# Replacements in a nanobody directed at a P-II nitrogen regulator

A helical glutamate, lined up with two aspartates, marked the site on the target, a P-II family nitrogen regulator from Gammaproteobacteria. Beside this acidic patch lay a loop and a β-strand. All structures and outcomes here came from computation, and no affinity was measured.

Target sequence: MKEIKAYIRQPMTDAVVDALEAMPGIPGVAVTPTYGFGHVVDDGQTARVEMTRLEIEVPDAIADSVVDCVREHARTGAGHVGDGRIYVTELARAVRIADGAEGEAAF

Starting nanobody sequence: QLQLVESGGGLVQAGGSLRLSCTASGSARYMGWFRQGPGKEREFVAYIRKSDGITKYADSVKGRFTISRDNAKNTLYLQMNSLKSEDTAVYYCAANVWSDGRYTKVWGKGTRVTVSS

Numbering is sequential along each chain, without an antibody scheme. Residues belong to the nanobody unless attributed to the target. Each design was compared with the parent sequence, meaning the best design up to that point.

## Y103F+K105R

The predicted interaction between the target and the Y103F+K105R variant was essentially unaffected. F103 kept the backbone hydrogen bond to target V29 and the packing against target V31, suggesting that the tyrosine hydroxyl was dispensable. R105 still bonded to the backbone of target E21 and P27, though no longer M23. The parent sequence was retained.

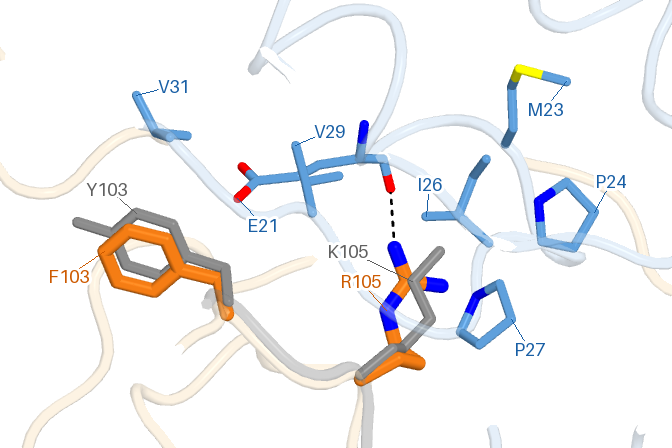
Y103F+K105R near target E21, M23, P27, V29 and V31, with old side chains gray, new ones orange and target residues blue. Throughout, dashed lines are the polar contacts of just the one model drawn; the text goes by what most predictions agree on, which may be fewer bonds.

## S51R+T104N

The S51R+T104N variant showed far better predicted binding and became the parent sequence. Where S51 had made no stable contact, R51 formed a salt bridge with target D14. N104, like the threonine, only grazed target P27 and G28, but R102 gained packing against target G28. Either replacement could have contributed.

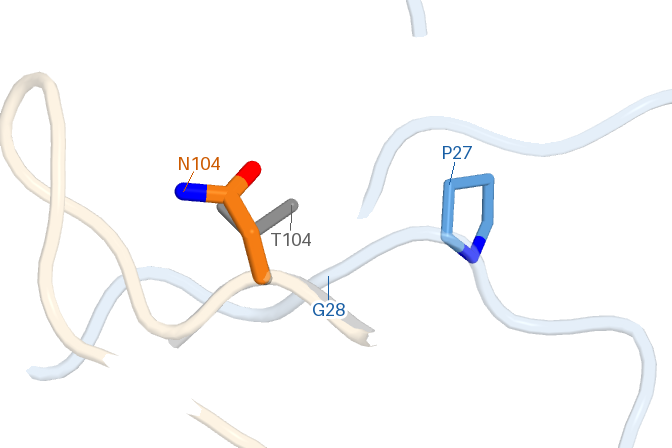
T104N beside target P27 and G28.

## Y47Q+K105T

Relative to the parent sequence, Y47Q+K105T made the nanobody a far poorer predicted binder and was discarded. Y47 had rested against target D18 and E21, while K105 had bonded to the backbone of target E21, M23 and P27. The variant could not be placed reliably, so the loss of these contacts remained an inference.

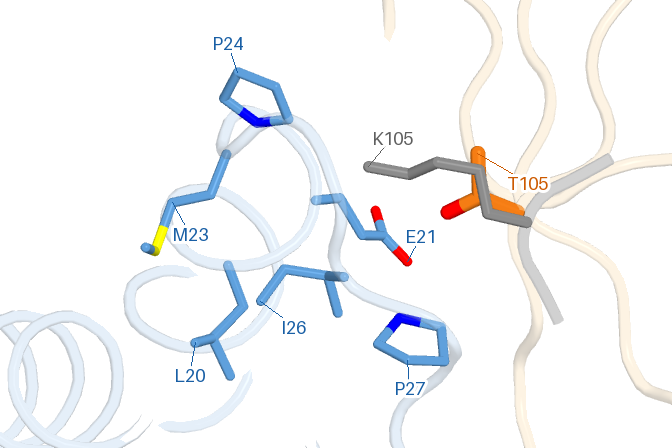
K105T near target E21, M23 and P27.

## R51S+R102I

The nanobody bearing R51S+R102I was predicted to stick far worse than the parent sequence and was dropped. No dependable binding geometry emerged. Neither new side chain could reproduce the salt bridges from R51 to target D14 and from R102 to target E57, a plausible cause of the decline.

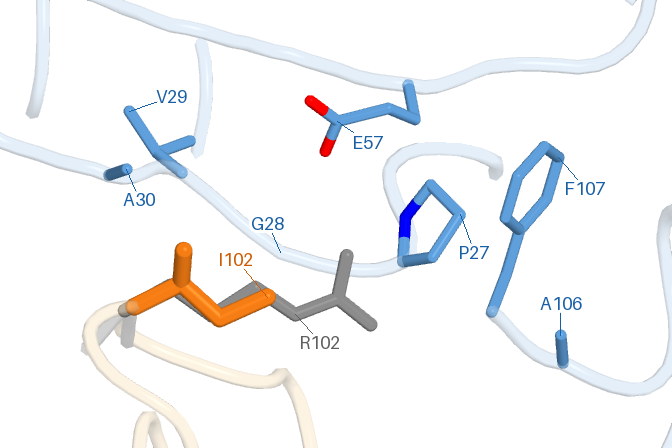
R102I near target G28, A30 and E57.

## R49N+W98M

Under R49N+W98M, computed affinity fell sharply, and the parent sequence stood. R49 had bridged target D14 and D18, whereas W98 had lacked a persistent contact. Removing a positive charge from the acidic helix seemed the likelier cause, although the variant's placement was uncertain and neither replacement was tested alone.

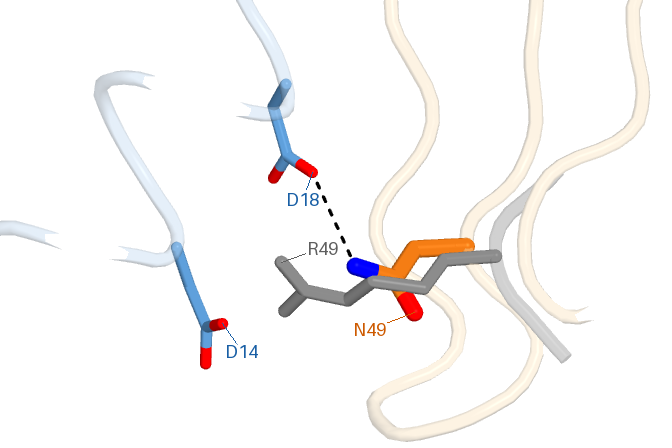
R49N near target D14 and D18.

## Y30K+N96S

The Y30K+N96S variant bound better in the model and was carried forward. Y30 had lain against target V17, D18 and E21, hydrogen-bonding to the aspartate. K30 instead formed salt bridges with both acids, possibly a better match for their charge. S96 preserved the hydrogen bond to target E21, and R29 switched its salt bridge from target D14 to E21.

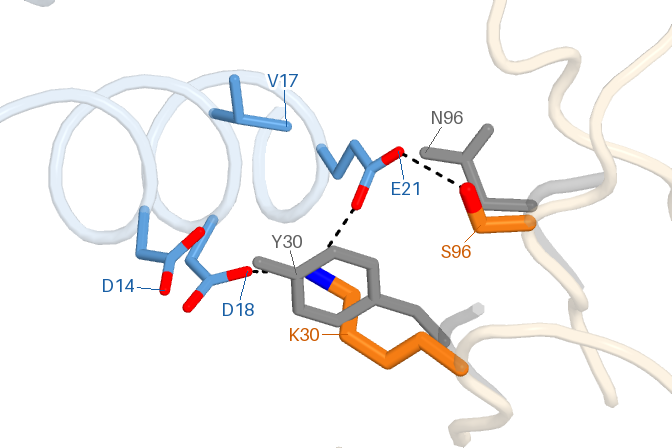
Y30K+N96S near target D14, V17, D18 and E21.

## G101R+N104M

The modelled interaction suffered with G101R+N104M, and neither replacement was kept. Both positions remained peripheral, with R101 brushing target A30 and V31 and M104 skimming target P27 and G28. R102 lost its packing against target G28, but the contacts offered no clear explanation.

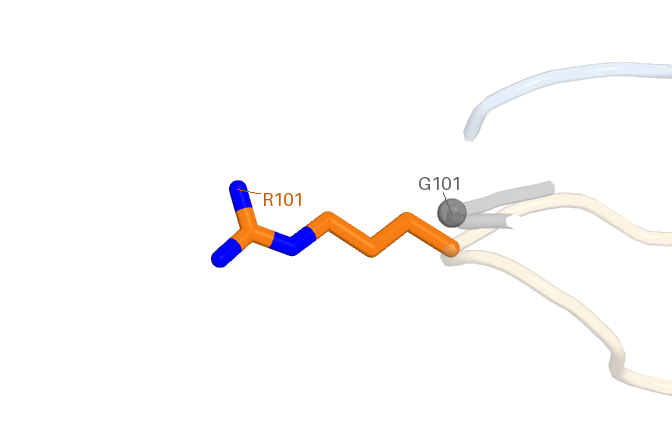
G101R, with no target residue close enough to be drawn.

## R102F+N104R

The R102F+N104R variant showed much poorer predicted binding and was set aside. F102 lay against target V29 and A30 but gave up the arginine's contact with target G28 and its salt bridge to target E57. Position 104 stayed marginal. Aromatic packing apparently could not replace the charge pair, although R104 may also have carried a cost.

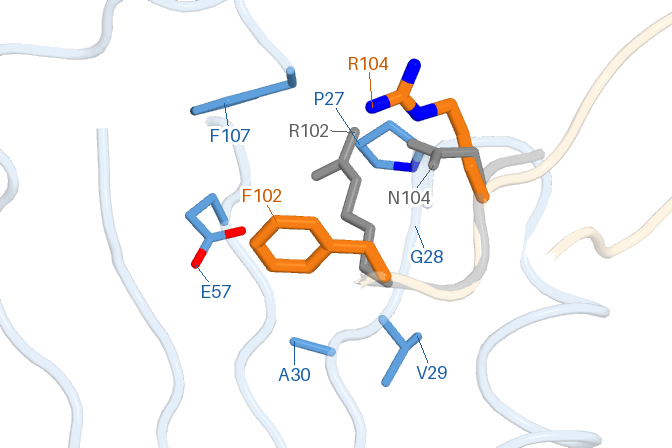
R102F+N104R near target P27, G28, V29, A30 and E57.

## K30Y+N104R

K30Y+N104R made the nanobody a far poorer predicted binder than the parent sequence, which was retained. Y30 recovered its earlier packing but forfeited the salt bridges to target D18 and E21, and R29 also lost its bridge to the glutamate. R104 approached target R96, so repulsion may have compounded the lost attraction.

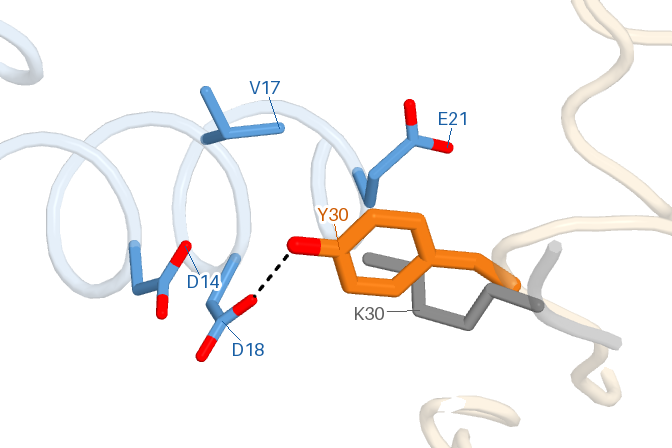
K30Y near target D14, V17, D18 and E21.

## R29N+W98L

The nanobody bearing R29N+W98L was expected to stick about as well as the parent sequence and was not adopted. N29 lost the salt bridge to target E21, and L98 lost a faint contact with target V31. Both original side chains therefore appeared dispensable in this background, perhaps because K30 still paired with the glutamate.

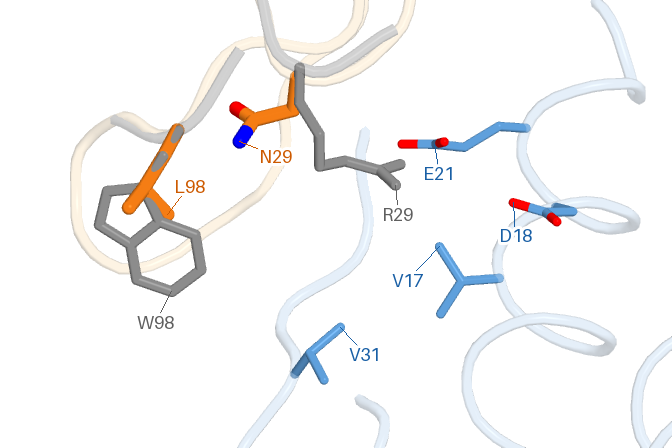
R29N+W98L near target V17, D18, E21 and V31.

## K30S+Y47K

Under K30S+Y47K, predicted affinity went up, giving a new parent sequence. Y47 had packed against and hydrogen-bonded to target D18. K47 took over the salt bridges to target D18 and E21 from position 30, where serine now hydrogen-bonded to the glutamate. R29 added a bridge to target D14 and packing against target V17 and E21. Relocating the lysine may have let more side chains engage the helix.

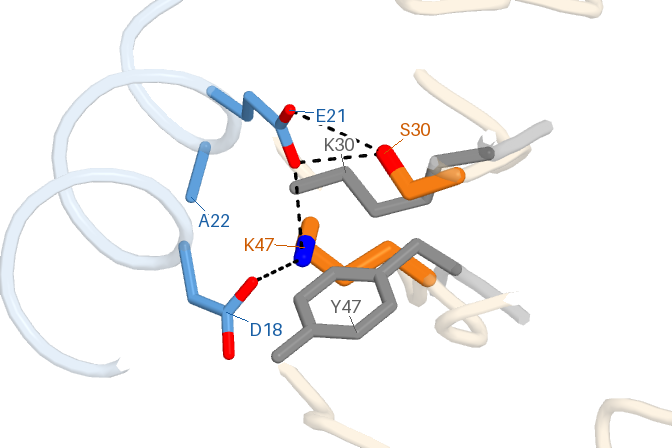
K30S+Y47K near target D18, E21 and A22.

## R51S+K56Y

The R51S+K56Y variant was computed to bind about as well, leaving the parent sequence in place. S51 surrendered the salt bridge to target D14, while position 56 exchanged contact with target A22 for packing and a hydrogen bond at target D18. The effects may have cancelled, or both may have been small.

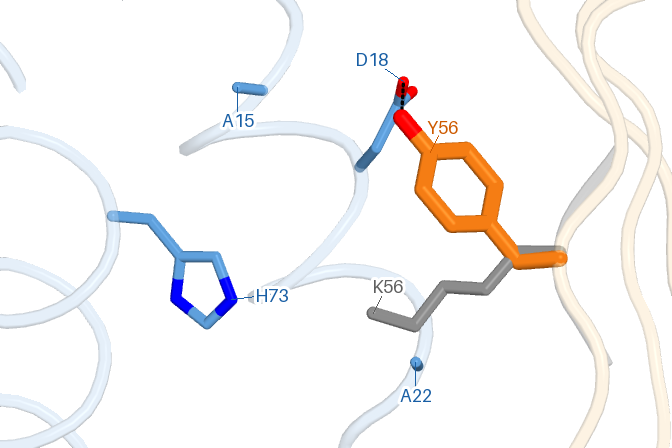
K56Y near target A15, D18, A22 and H73.

## R29M+K105Y

The predicted interaction suffered greatly with R29M+K105Y, which was rejected. M29 retained none of the arginine's salt bridges to target D14, D18 and E21. Y105 kept the main-chain bond to target P27 and packed against target E21 and P27, but lost the bonds to the backbone of target M23 and I26. The added packing seemingly could not offset these polar losses.

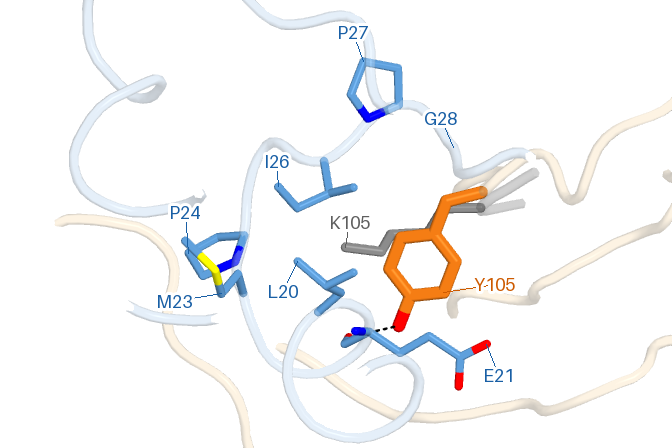
K105Y near target E21, M23, I26 and P27.

## R102Y+N104Y

The R102Y+N104Y variant showed poorer modelled binding and was not kept. Y102 covered target G28, V29 and A30 but lacked the salt bridge to target E57, which probably contributed to the decline. Despite its size, Y104 made as little contact as the asparagine.

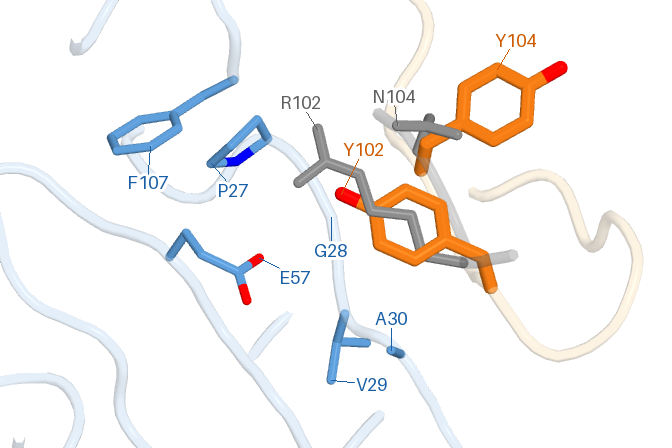
R102Y+N104Y near target P27, G28, V29, A30 and E57.

## R102N+N104V

Relative to the parent sequence, R102N+N104V yielded a poorer predicted binder and was dropped. N102 kept contact with target A30 but not G28 or E57, and V104 remained at the fringe. The result was consistent with a preference for a long, positive side chain at position 102.

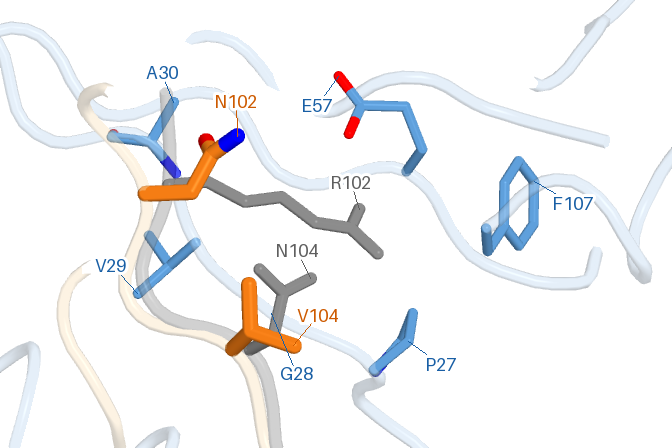
R102N+N104V near target P27, G28, A30 and E57.

## S96D+K105V

The nanobody bearing S96D+K105V was predicted to stick far worse than the parent sequence, which stood. D96 put a negative charge beside target E21, where serine had supplied a hydrogen bond. V105 still engaged target P27 but had no amine to bond with the backbone of target M23 and I26. Both changes were plausible liabilities.

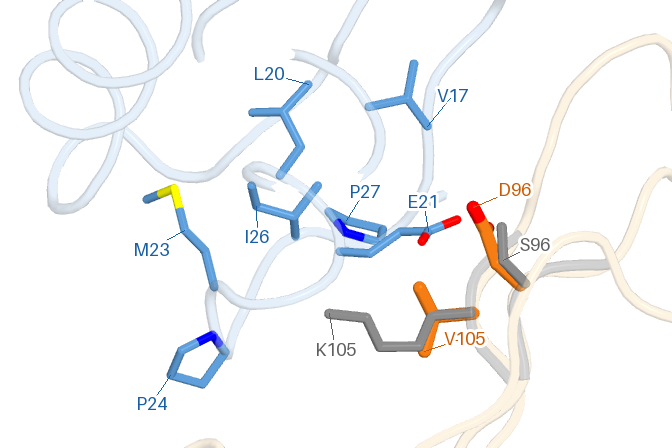
S96D+K105V near target E21, M23, I26 and P27.

## R29L+K105I

Under R29L+K105I, computed affinity dropped steeply, and the design was discarded. L29 lost the salt bridges to the acidic helix. I105 kept the main-chain bond to target P27 and leaned on that proline, but the bonds to target M23 and I26 disappeared. Together, these hydrophobic side chains appeared to be poor substitutes for charged hydrogen-bond donors.

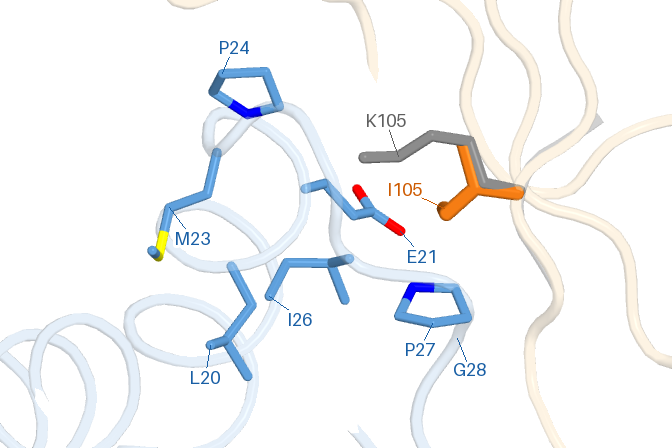
K105I near target M23, I26 and P27.

## Y30S+Y47K+S51R+N96S+T104N

The best design overall carried Y30S+Y47K+S51R+N96S+T104N. It was predicted to bind far better than the starting nanobody, and its interface was modelled with confidence.

Final sequence: QLQLVESGGGLVQAGGSLRLSCTASGSARSMGWFRQGPGKEREFVAKIRKRDGITKYADSVKGRFTISRDNAKNTLYLQMNSLKSEDTAVYYCAASVWSDGRYNKVWGKGTRVTVSS

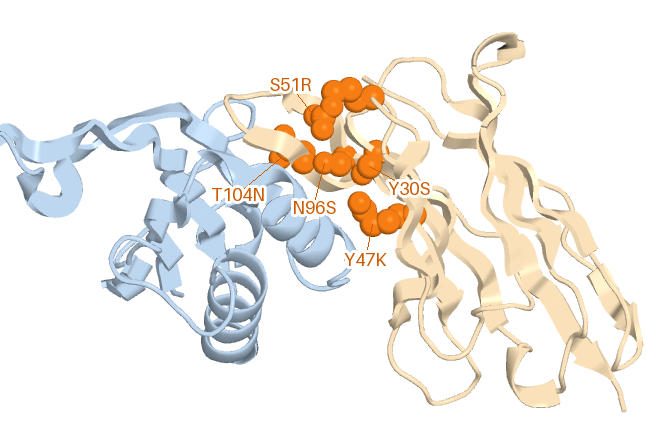
The final complex, with the target pale blue, the nanobody pale orange and side chains differing from the start as orange spheres.

## What the predictions favored

The predictions favored positive side chains facing target D14, D18 and E21, supplied by R29, K47, R49 and R51. Placement appeared to matter, since lysine at 47 with serine at 30 outranked lysine at 30 with tyrosine at 47. Not every charge was essential, as R29 and R51 were each removed once without a net penalty. Small, neutral hydrogen-bond donors at 30 and 96 suited target E21, while F34 and F44 packed against target A22.

Along the target's loop and strand, the preferred designs had arginine at 102 to reach target E57, an aromatic residue at 103 against target V31, and lysine or arginine at 105 to bond with the target backbone.

The changes to avoid were neutral side chains at 102 or 105 and, less certainly, loss of R49, an acid at 96 or arginine at 104. Because all replacements came in pairs, these single-position preferences remained inferences.